Editing a nanobody against a thermonuclease family protein

The target was a thermonuclease family protein: MPPFLRGSLLGLAGLLLATALSAEELKGRVVGITDGDTLTLLTRDLQQKKVRLADIDTPERGQPYGRKARQALADLAYRKQVAVIVEDTDRYGRAIGQVYAGERKLNLDMVRRGAAWVDRRYTDDPALVRAQAEARAAKRGLWALPEADRTPPWEWRRQPAAERRREASPPRQRRPPARVPAPG

The starting nanobody, numbered sequentially along its chain, was: QVQLVETGGGLVQAGGSLRLSCVASGGTLRPLAAGWFRQAPGKERDFVAGISLDDGEKYYQDSVKGRFTISRDNAKNTVYLQMNSLKPEDTAVYYCKAVVSINFGLPDLIDVWGRGTLVTVSS

A model of the two together, with the target as the first chain:
């Protein structure tokens, strides 16, 4: 190897060490599920950490499929030991990251089940995009809903409250209110 | 309203032993985990030992492994910290913590802290 190239290799090794030292990982047991993309981790040093699954967005609590998305995450994660590769922390203090139970990436599993949307504002990950396309073609989870009930959660959050209630399948028809009072 | 009360602190010579007790009372008794933290003067509160009440797994700060043992007695709603081979560096106020679920799941998880018990280890 020329001496010029050997100097470059030392520089690359230094950069790799610096990037490896910046990685953050949380480990713990899942002790709570808030919704389909948010869980609570209890670390070994007894800290409660709220975790948001990165790259996906699930139906909101009052949105069609919202309760089922929460249940899907619970089925995958509740009471299990998980590792979180932290990518960011939001302004509410939640760790945002990739969540693993063993070798299974739960962010991906939620998309495969049709329990979550891929959030293309933050990712172009081909595995997530393909998993969503497959779930949609197979009509899994939320993809089995009528098209009118498949509003992306980021769109749902921008809608007025009256419109959100219509999408949440309002109660069966009710008669017009007032009866004419009996003379009396 | 769960309350935690620590007992067993005091003054001990280096090399000695103490056993701390943390008794839970006054509310729901469904903790998911419990443990001990300590705060030396001028320092942040640090984790010492914990126990998962789901599976009984125990965890220790590296500096106390082999010297401290956490245990529990479910019948007495009590968590213990047996501290052996004490060093002056172990001098701190020791706090009990429990993580409690009232209805299992969010937002029903709360942290409960005791008031602390002073441990002083003299040279």
């Amino acid at each position: 190897m020329p001496p010029f190239l050997r100097g470059s290799l030392l520089g690359l090794a230094g950069l790799l060490l610096a990037t490896a030292l910046s990685a953050e990982e949380l480990k713990g047991r899942v002790v709570g599920i808030t919704d389909g993309d948010t869980l609570t981790l209890l670390t070994r040093d007894l800290q409660q950490k709220k975790v948001r699954l990165a790259d996906i967005d699930t139906p909101e609590r009052g949105q069609p499929y919202g309760r089922k998305a929460r249940q899907a995450l619970a089925d995958l994660a509740y009471r299990k030991q998980v590792a979180v590769i932290v990518e960011d922390t939001d302004r509410y203090g939640r760790a945002i990251g990739q969540v693993y139970a063993g070798e299974r990436k739960l962010n991906l599993d939620m998309v495969r089940r049709g329990a979550a949307w891929v959030d293309r504002r933050y990712t172009d990950d081909p595995a997530l995009v393909r998993a969503q396309a497959e779930a949609r073609a197979a009509k899994r989870g939320l993809w089995a809903l009528p098209e009118a009930d498949r509003t992306p959660p980021w769109e749902w959050r921008r809608q007025p409250a009256a419109e959100r209630r219509r999408e949440a399948s309002p109660p069966r028809q009710r008669r017009p209110p007032a009866r004419v009072p009996a003379p009396g | 309203q769960v309350q935690l009360v620590e007992t067993g602190g005091g003054l001990v010579q280096a090399g000695g032993s103490l056993r701390l007790s943390c008794v839970a009372s006054g509310g729901t008794l469904r903790p998911l985990a419990a443990g001990w933290f300590r705060q030396a003067p001028g320092k942040e509160r640090d984790f010492v030992a914990g126990i998962s009440l789901d599976d009984g797994e125990k965890y220790y700060q590296d500096s106390v492994k082999g010297r401290f043992t956490i245990s529990r007695d479910n019948a007495k709603n009590t968590v213990y910290l047996q501290m052996n081979s004490l060093k002056p560096e172990d001098t701190a106020v020791y706090y009990c913590k429990a993580v409690v679920s009232i209805n299992f799941g969010l937002p029903d998880l709360i942290d409960v802290w005791g008031r602390g018990t002073l441990v002083t280890v003299s040279s």

All structures and outcomes here were computed, and none was measured in an assay.

The first variant combined Tyr59Asn, Lys97Thr, Leu106Gln and Ile110His. In the starting template, Tyr59 rested on target Arg44, framework Lys97 hydrogen-bonded to the backbone of target Leu46, and CDR3 residues Leu106 and Ile110 grazed the surface. The edits seemed to diminish predicted affinity. Asn59 still reached Arg44, but Thr97 lost the hydrogen bond, one plausible cost among four simultaneous changes.

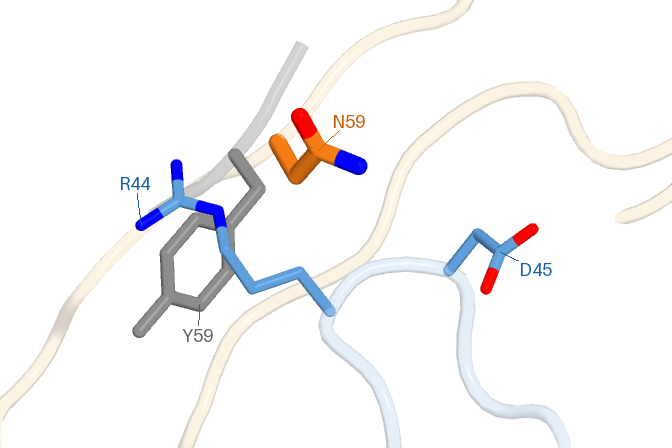
Tyr59Asn near target Arg44 and Asp45, with the old side chain gray, the new one orange and target residues blue. Throughout, dashed lines are the polar contacts of just the one model drawn; the text counts only contacts that most of the models share.

Tyr59Asp and Asp111Gln replaced the ring on target Arg44 and a CDR3 carboxylate hydrogen-bonded to target Gln48. Predicted affinity went down sharply. Asp59 formed a salt bridge with Arg44, while the longer, neutral Gln111 lost the bond to Gln48. The new charge pair apparently could not make up for what was removed.

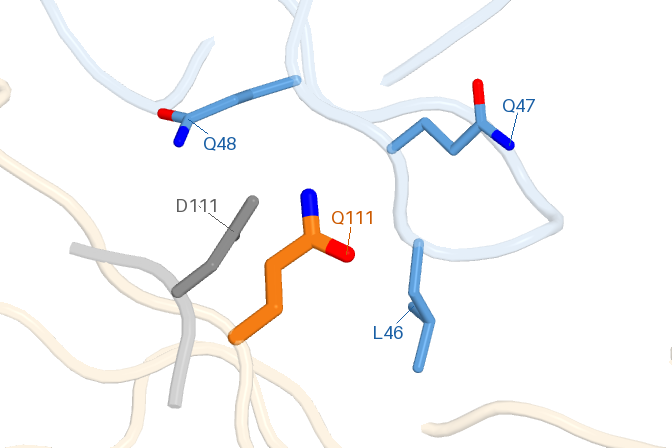
Asp111Gln beside target Leu46, Gln47 and Gln48.

Gly35Tyr, Asp55Lys, Leu106Phe and Ile110Tyr came next. Gly35, Leu106 and Ile110 had brushed target Leu46, Gly32 and Gln48 respectively, and Asp55 had no steady partner. The outcome was a large loss of predicted binding. The variant could not be placed reliably on the target, so no contacts explain the result.

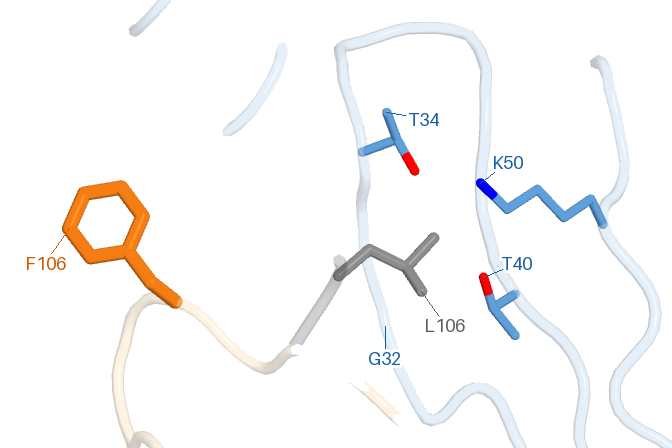
Leu106Phe laid onto the template's pose, near target Gly32, Thr34, Thr40 and Lys50.

Asp55Glu lengthened that unpartnered CDR2 residue, while Leu109Glu replaced a CDR3 leucine lying against target Val31, Thr40 and Gln48. The pair seemed to leave predicted affinity intact. Glu55 gained a salt bridge to target Arg29, and Glu109 still lay against Val31 and Thr40. The bridge may have offset reduced packing at Gln48.

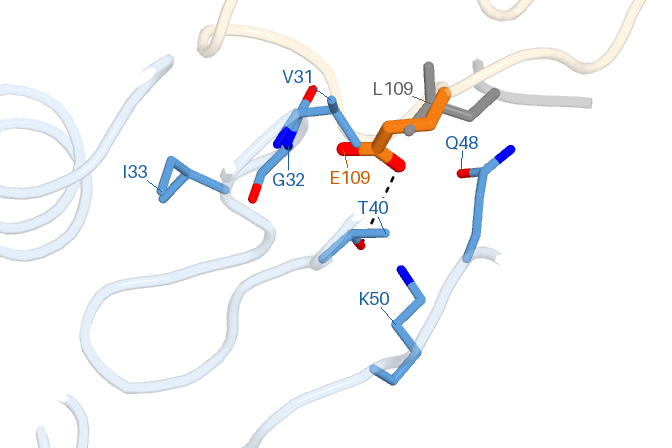
Leu109Glu among target Val31, Thr40, Gln48 and Lys50.

Another variant joined Leu109Glu to Tyr59Gln, Gly105Ala and Leu106Lys. Leu109 and Tyr59 made the contacts already described, while Gly105 and Leu106 skimmed target Gly32. Predicted affinity went down. Gln59 stayed on target Arg44, but Lys106 found no lasting partner and Glu109 now made only glancing contact. Losing the nonpolar packing on target Val31 probably contributed.

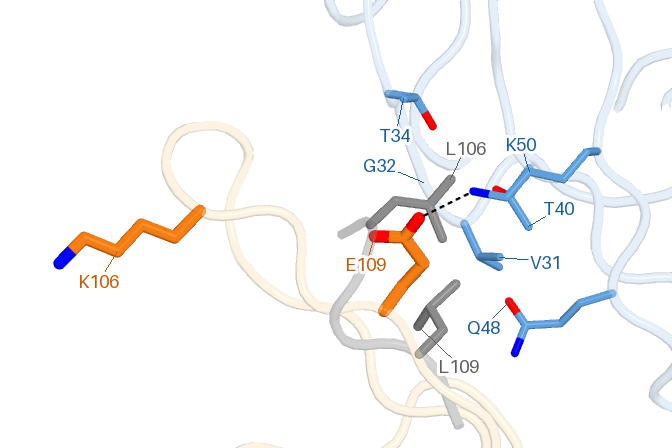
Leu109Glu and Leu106Lys near target Val31, Gly32, Thr40 and Lys50.

Pro107Gly changed a single CDR3 residue that had no stable contact with the target. The outcome was a gain in predicted binding, and this variant became the template. The Gly107 backbone hydrogen-bonded to target Thr40 and Lys50. Binder Gly105 paired backbones with target Ile33, and binder Leu106 bonded through its backbone to target Thr34 while leaning on target Arg70. Proline restricts backbone angles and lacks an amide hydrogen, so glycine likely freed the loop to settle along this target strand.

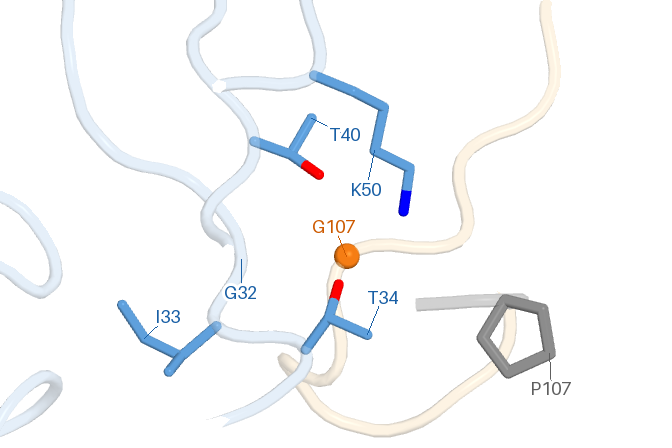
Pro107Gly near target Ile33, Thr34, Thr40 and Lys50, with the old binder laid onto the new pose.

Leu109Val shortened a side chain that now sat against target Thr40 and Gln48. It seemed to leave modelled affinity unchanged and was not kept. The pose shifted, with Val109 against target Val31 and Gln48 and binder Leu106 against target Ile33 and Tyr78. Several loop hydrogen bonds disappeared, perhaps cancelling the added packing.

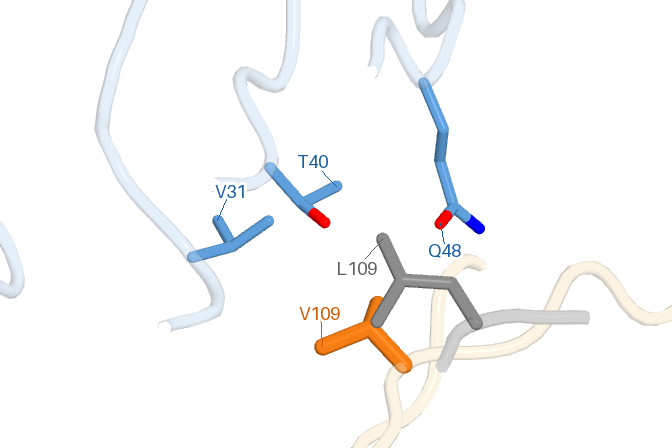
Leu109Val beside target Val31, Thr40 and Gln48.

Leu106Glu and Leu109Tyr replaced the leucine on target Arg70 and the one on target Thr40 and Gln48. Predicted affinity fell. Glu106 traded its Arg70 packing for a salt bridge with target Arg61, and Tyr109 kept its neighbors and added a hydrogen bond to the backbone of target Val31. These reasonable-looking contacts do not readily explain the loss.

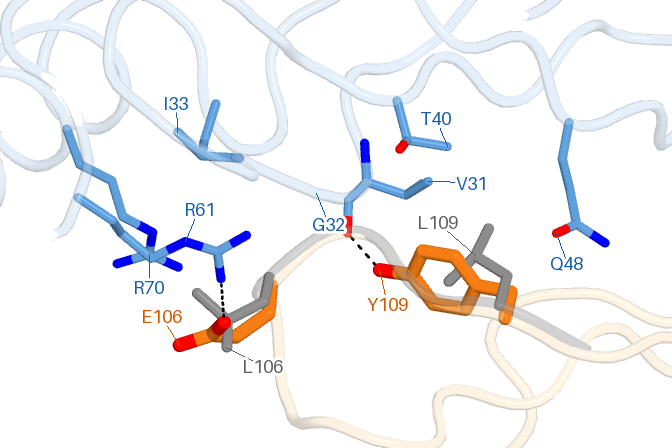
Leu106Glu and Leu109Tyr with target Val31, Gln48, Arg61 and Arg70.

Gly35Phe and Gly105Thr added side chains where Gly35 grazed target Leu46 and the Gly105 backbone bonded to target Ile33 and Arg70. The outcome was a severe loss of computed binding, with no trustworthy pose. Both variants with an aromatic residue at 35 behaved this way, which suggests crowding there, although neither isolated that edit.

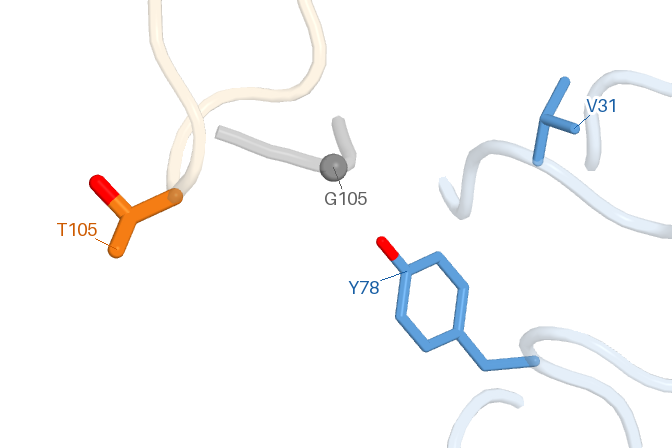
Gly105Thr laid onto the template's pose, near target Val31 and Tyr78.

Gly107Pro and Asp108Arg removed the glycine bonded to target Thr40 and Lys50 and an aspartate salt-bridged to that same lysine. They appeared to weaken predicted affinity. Pro107 lay against target Tyr78, Arg108 had no steady partner, and binder Gly105 lost its backbone bonds. This fit the earlier preference for glycine over proline, and reversing the charge near Lys50 may have added to the cost.

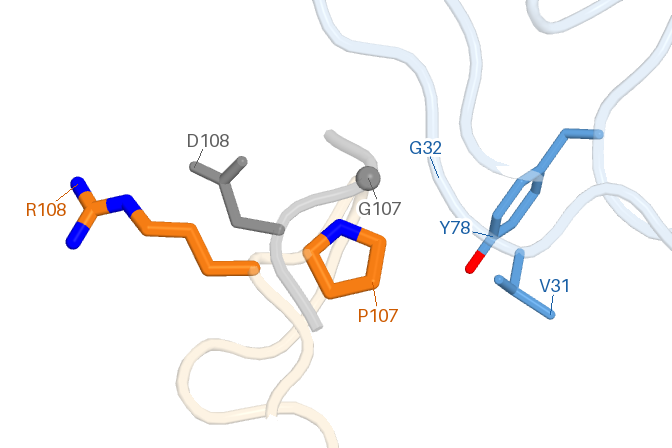
Gly107Pro and Asp108Arg near target Val31, Gly32 and Tyr78, with the old binder laid onto the new pose.

Leu106Phe and Gly107Leu altered the segment whose backbone bonded to target Thr34, Thr40 and Lys50. Predicted affinity dropped steeply. Phe106 nestled against target Ile33, Arg70 and Ala74, but the backbone hydrogen bonds of binder residues 105 through 107 were gone. Extra hydrophobic bulk was apparently a poor substitute for a closely fitting backbone.

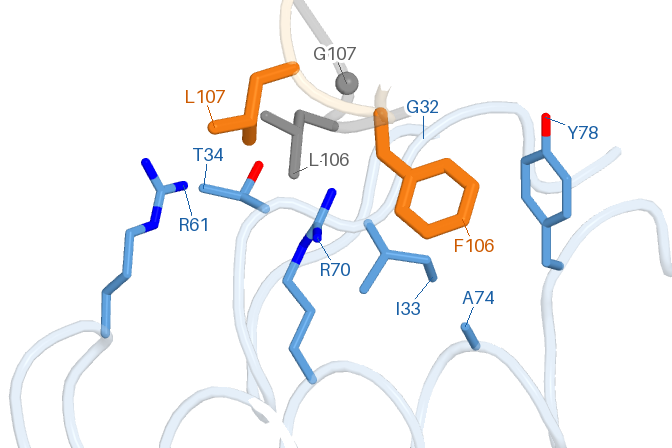
Leu106Phe and Gly107Leu among target Ile33, Thr34, Arg70 and Ala74.

Leu32Val trimmed a CDR1 side chain resting on target Val31. The outcome was no real change in predicted binding. Val32 hardly reached Val31, and the backbone pairing with target Ile33 passed from binder Gly105 to Leu106. Either the CDR1 contact mattered little or the rearranged loop compensated.

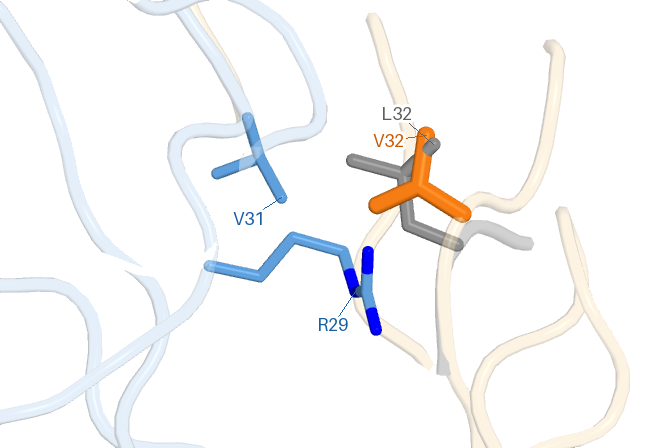
Leu32Val beside target Arg29 and Val31.

Ser52Trp, Lys97Tyr, Gly105Phe and Leu109Gln came together. Ser52 had skimmed target Arg29, Lys97 bonded to target Leu46, Gly105 bonded to target Ile33 and Arg70, and Leu109 touched target Thr40 and Gln48. The set seemed to preserve predicted affinity. In a shifted pose, Trp52 covered target Arg29, Val31 and Leu42, while Tyr97 met Leu46 and hydrogen-bonded to Gln48. New aromatic contacts may have balanced the loss of several CDR3 backbone bonds.

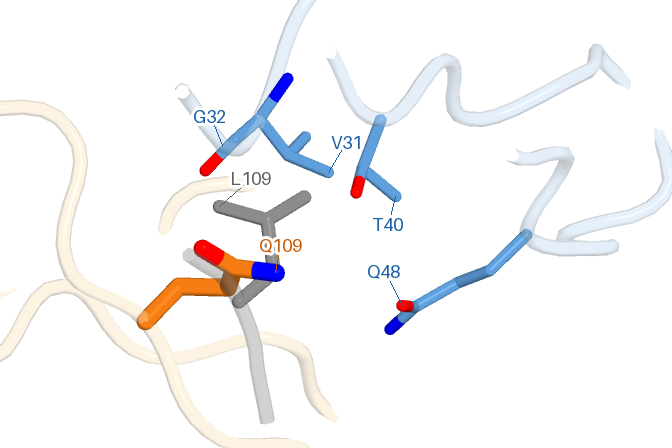
Leu109Gln near target Val31, Thr40 and Gln48, with the old binder laid onto the new pose.

Ser52Leu and Leu109Val revisited the serine near target Arg29 and the leucine on target Thr40 and Gln48. Predicted affinity went up, and both edits entered the template. Leu52 lay against Arg29, Val109 against target Val31 and Gln48, and binder Leu106 against target Ile33 and Tyr78. Since Leu109Val alone had been neutral, the gain probably needed Leu52, alone or together with the valine. Leucine suits the nonpolar stem of an arginine.

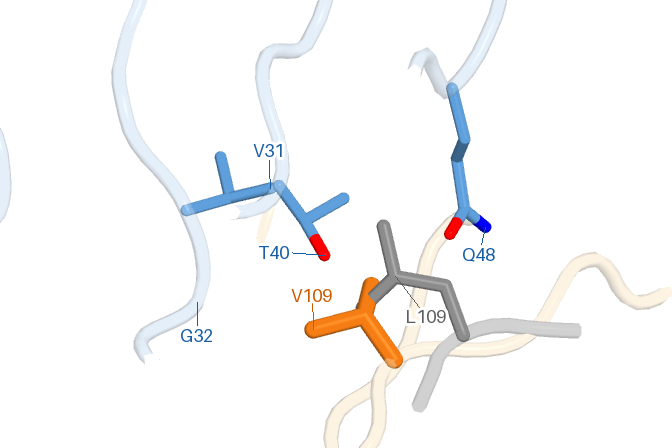
Leu109Val with target Val31, Gly32, Thr40 and Gln48.

Arg30Lys, Gly105Asp, Leu106Ile and Ile110Arg followed. Arg30 had no steady partner, Gly105 and Ile110 brushed target Tyr78 and Gln48, and Leu106 paired backbones with target Ile33 while touching Ile33, Ala74 and Tyr78. The outcome was a gain in predicted binding, so all four were carried forward. Asp105 formed a salt bridge with target Arg70, and Ile106 retained the Ile33 and Tyr78 contacts. Arg110 remained peripheral, and Lys30 sat near the like charge of target Arg79. The bridge is a plausible contributor, but no edit was isolated.

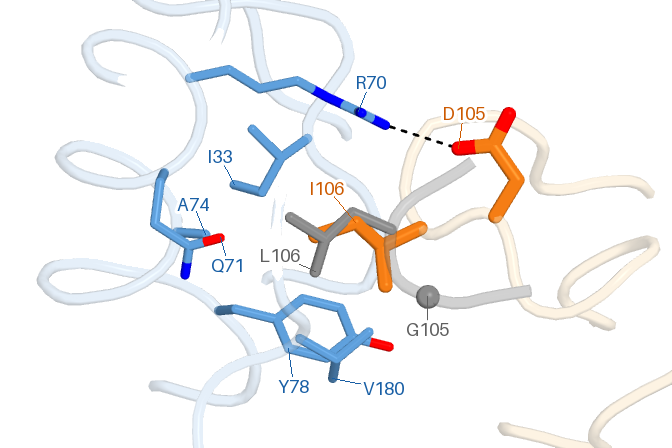
Leu106Ile and Gly105Asp among target Ile33, Arg70, Ala74 and Tyr78.

Tyr59Phe, Val99Phe, Asp105Arg and Ile106Leu changed the residues contacting target Arg44, Leu42, Arg70 and the Ile33/Tyr78 patch, respectively. They seemed to diminish predicted affinity greatly. Phe59 stayed on Arg44 and Phe99 spread onto target Leu46 and Gln48, but Leu106 lost its packing against Ile33 and Arg105 scarcely met Arg70. Turning a salt bridge into a pair of positive charges was a likely cost.

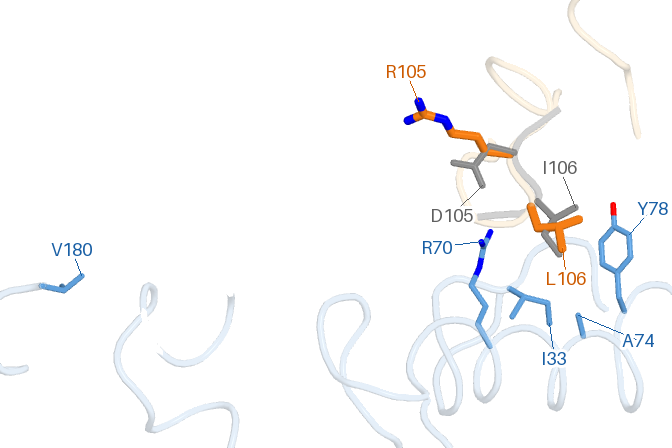
Ile106Leu and Asp105Arg near target Ile33, Arg70 and Tyr78.

Leu52Asp and Ile106Leu replaced the leucine on target Arg29 and the isoleucine on target Ile33 and Tyr78. Predicted affinity declined. Asp52 made a salt bridge to Arg29, but binder Glu57 lost its own, so another acid may have added little. Leu106 kept the backbone bond without the side-chain packing, hinting that isoleucine fit this template better.

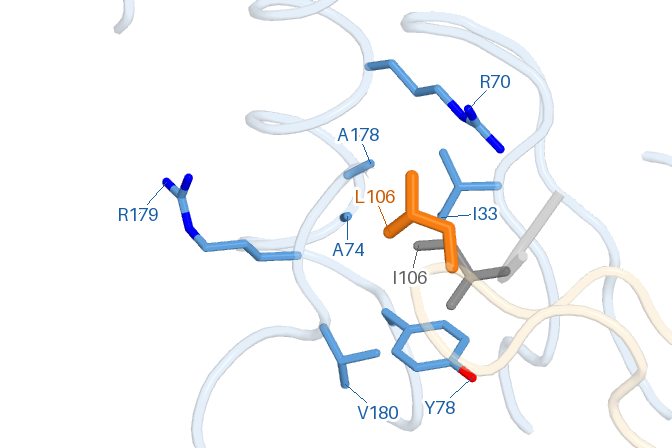
Ile106Leu beside target Ile33, Ala74 and Tyr78.

Asp55Ser and Ile106Thr removed an acid now paired with target Arg29 and the isoleucine on target Ile33 and Tyr78. The outcome was no real change in expected binding, and the template stayed. Both new side chains made only light contact. Binder Asp105 exchanged its salt bridge with target Arg70 for a backbone hydrogen bond, and binder Phe104 bonded to Arg70 and took over Tyr78, which may have compensated.

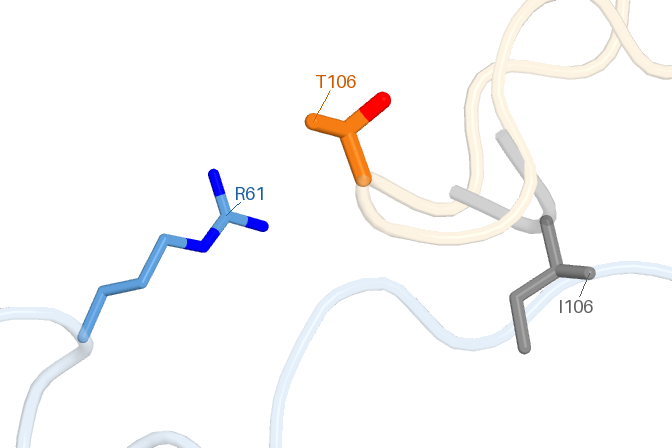
Ile106Thr near target Arg61, with the old binder laid onto the new pose.

The best design carried Arg30Lys, Ser52Leu, Gly105Asp, Leu106Ile, Pro107Gly, Leu109Val and Ile110Arg. It had a confidently modelled interface and was predicted to bind far better than the start: QVQLVETGGGLVQAGGSLRLSCVASGGTLKPLAAGWFRQAPGKERDFVAGILLDDGEKYYQDSVKGRFTISRDNAKNTVYLQMNSLKPEDTAVYYCKAVVSINFDIGDVRDVWGRGTLVTVSS

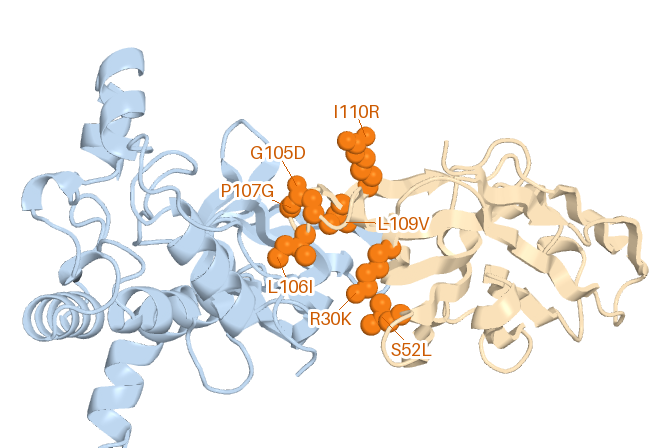
The final complex, with the target pale blue, the binder pale orange and side chains that differ from the start as orange spheres.

The predictions favored a CDR3 whose backbone could lie along the target strand around Ile33. Glycine at binder position 107 was the only edit to give a gain by itself, and in the best design residues 106 and 107 both paired with that backbone. Around them sat an acid at 105 facing target Arg70, isoleucine at 106 on target Ile33 and Tyr78, and valine at 109 on target Val31, although the loop could rearrange to tolerate some alternatives.

In CDR2, the favored arrangement surrounded target Arg29 with a leucine at 52 and acids at 54, 55 and 57. The rest of the interface persisted from the start: binder Phe37 and Phe47 against target Asp45 and Leu46, Tyr59 on target Arg44, Val99 on target Leu42, and hydrogen bonds from Lys97 and Asp111 to target Leu46 and Gln48.

The predictions disfavored proline at binder position 107. With less certainty, because the edits came in groups, they also argued against leucine at 107, aromatics at 35, arginine at 105 or 108, and Lys97Thr or Asp111Gln. New salt bridges or larger side chains generally brought no predicted gain when existing hydrogen bonds or packing were lost along the way.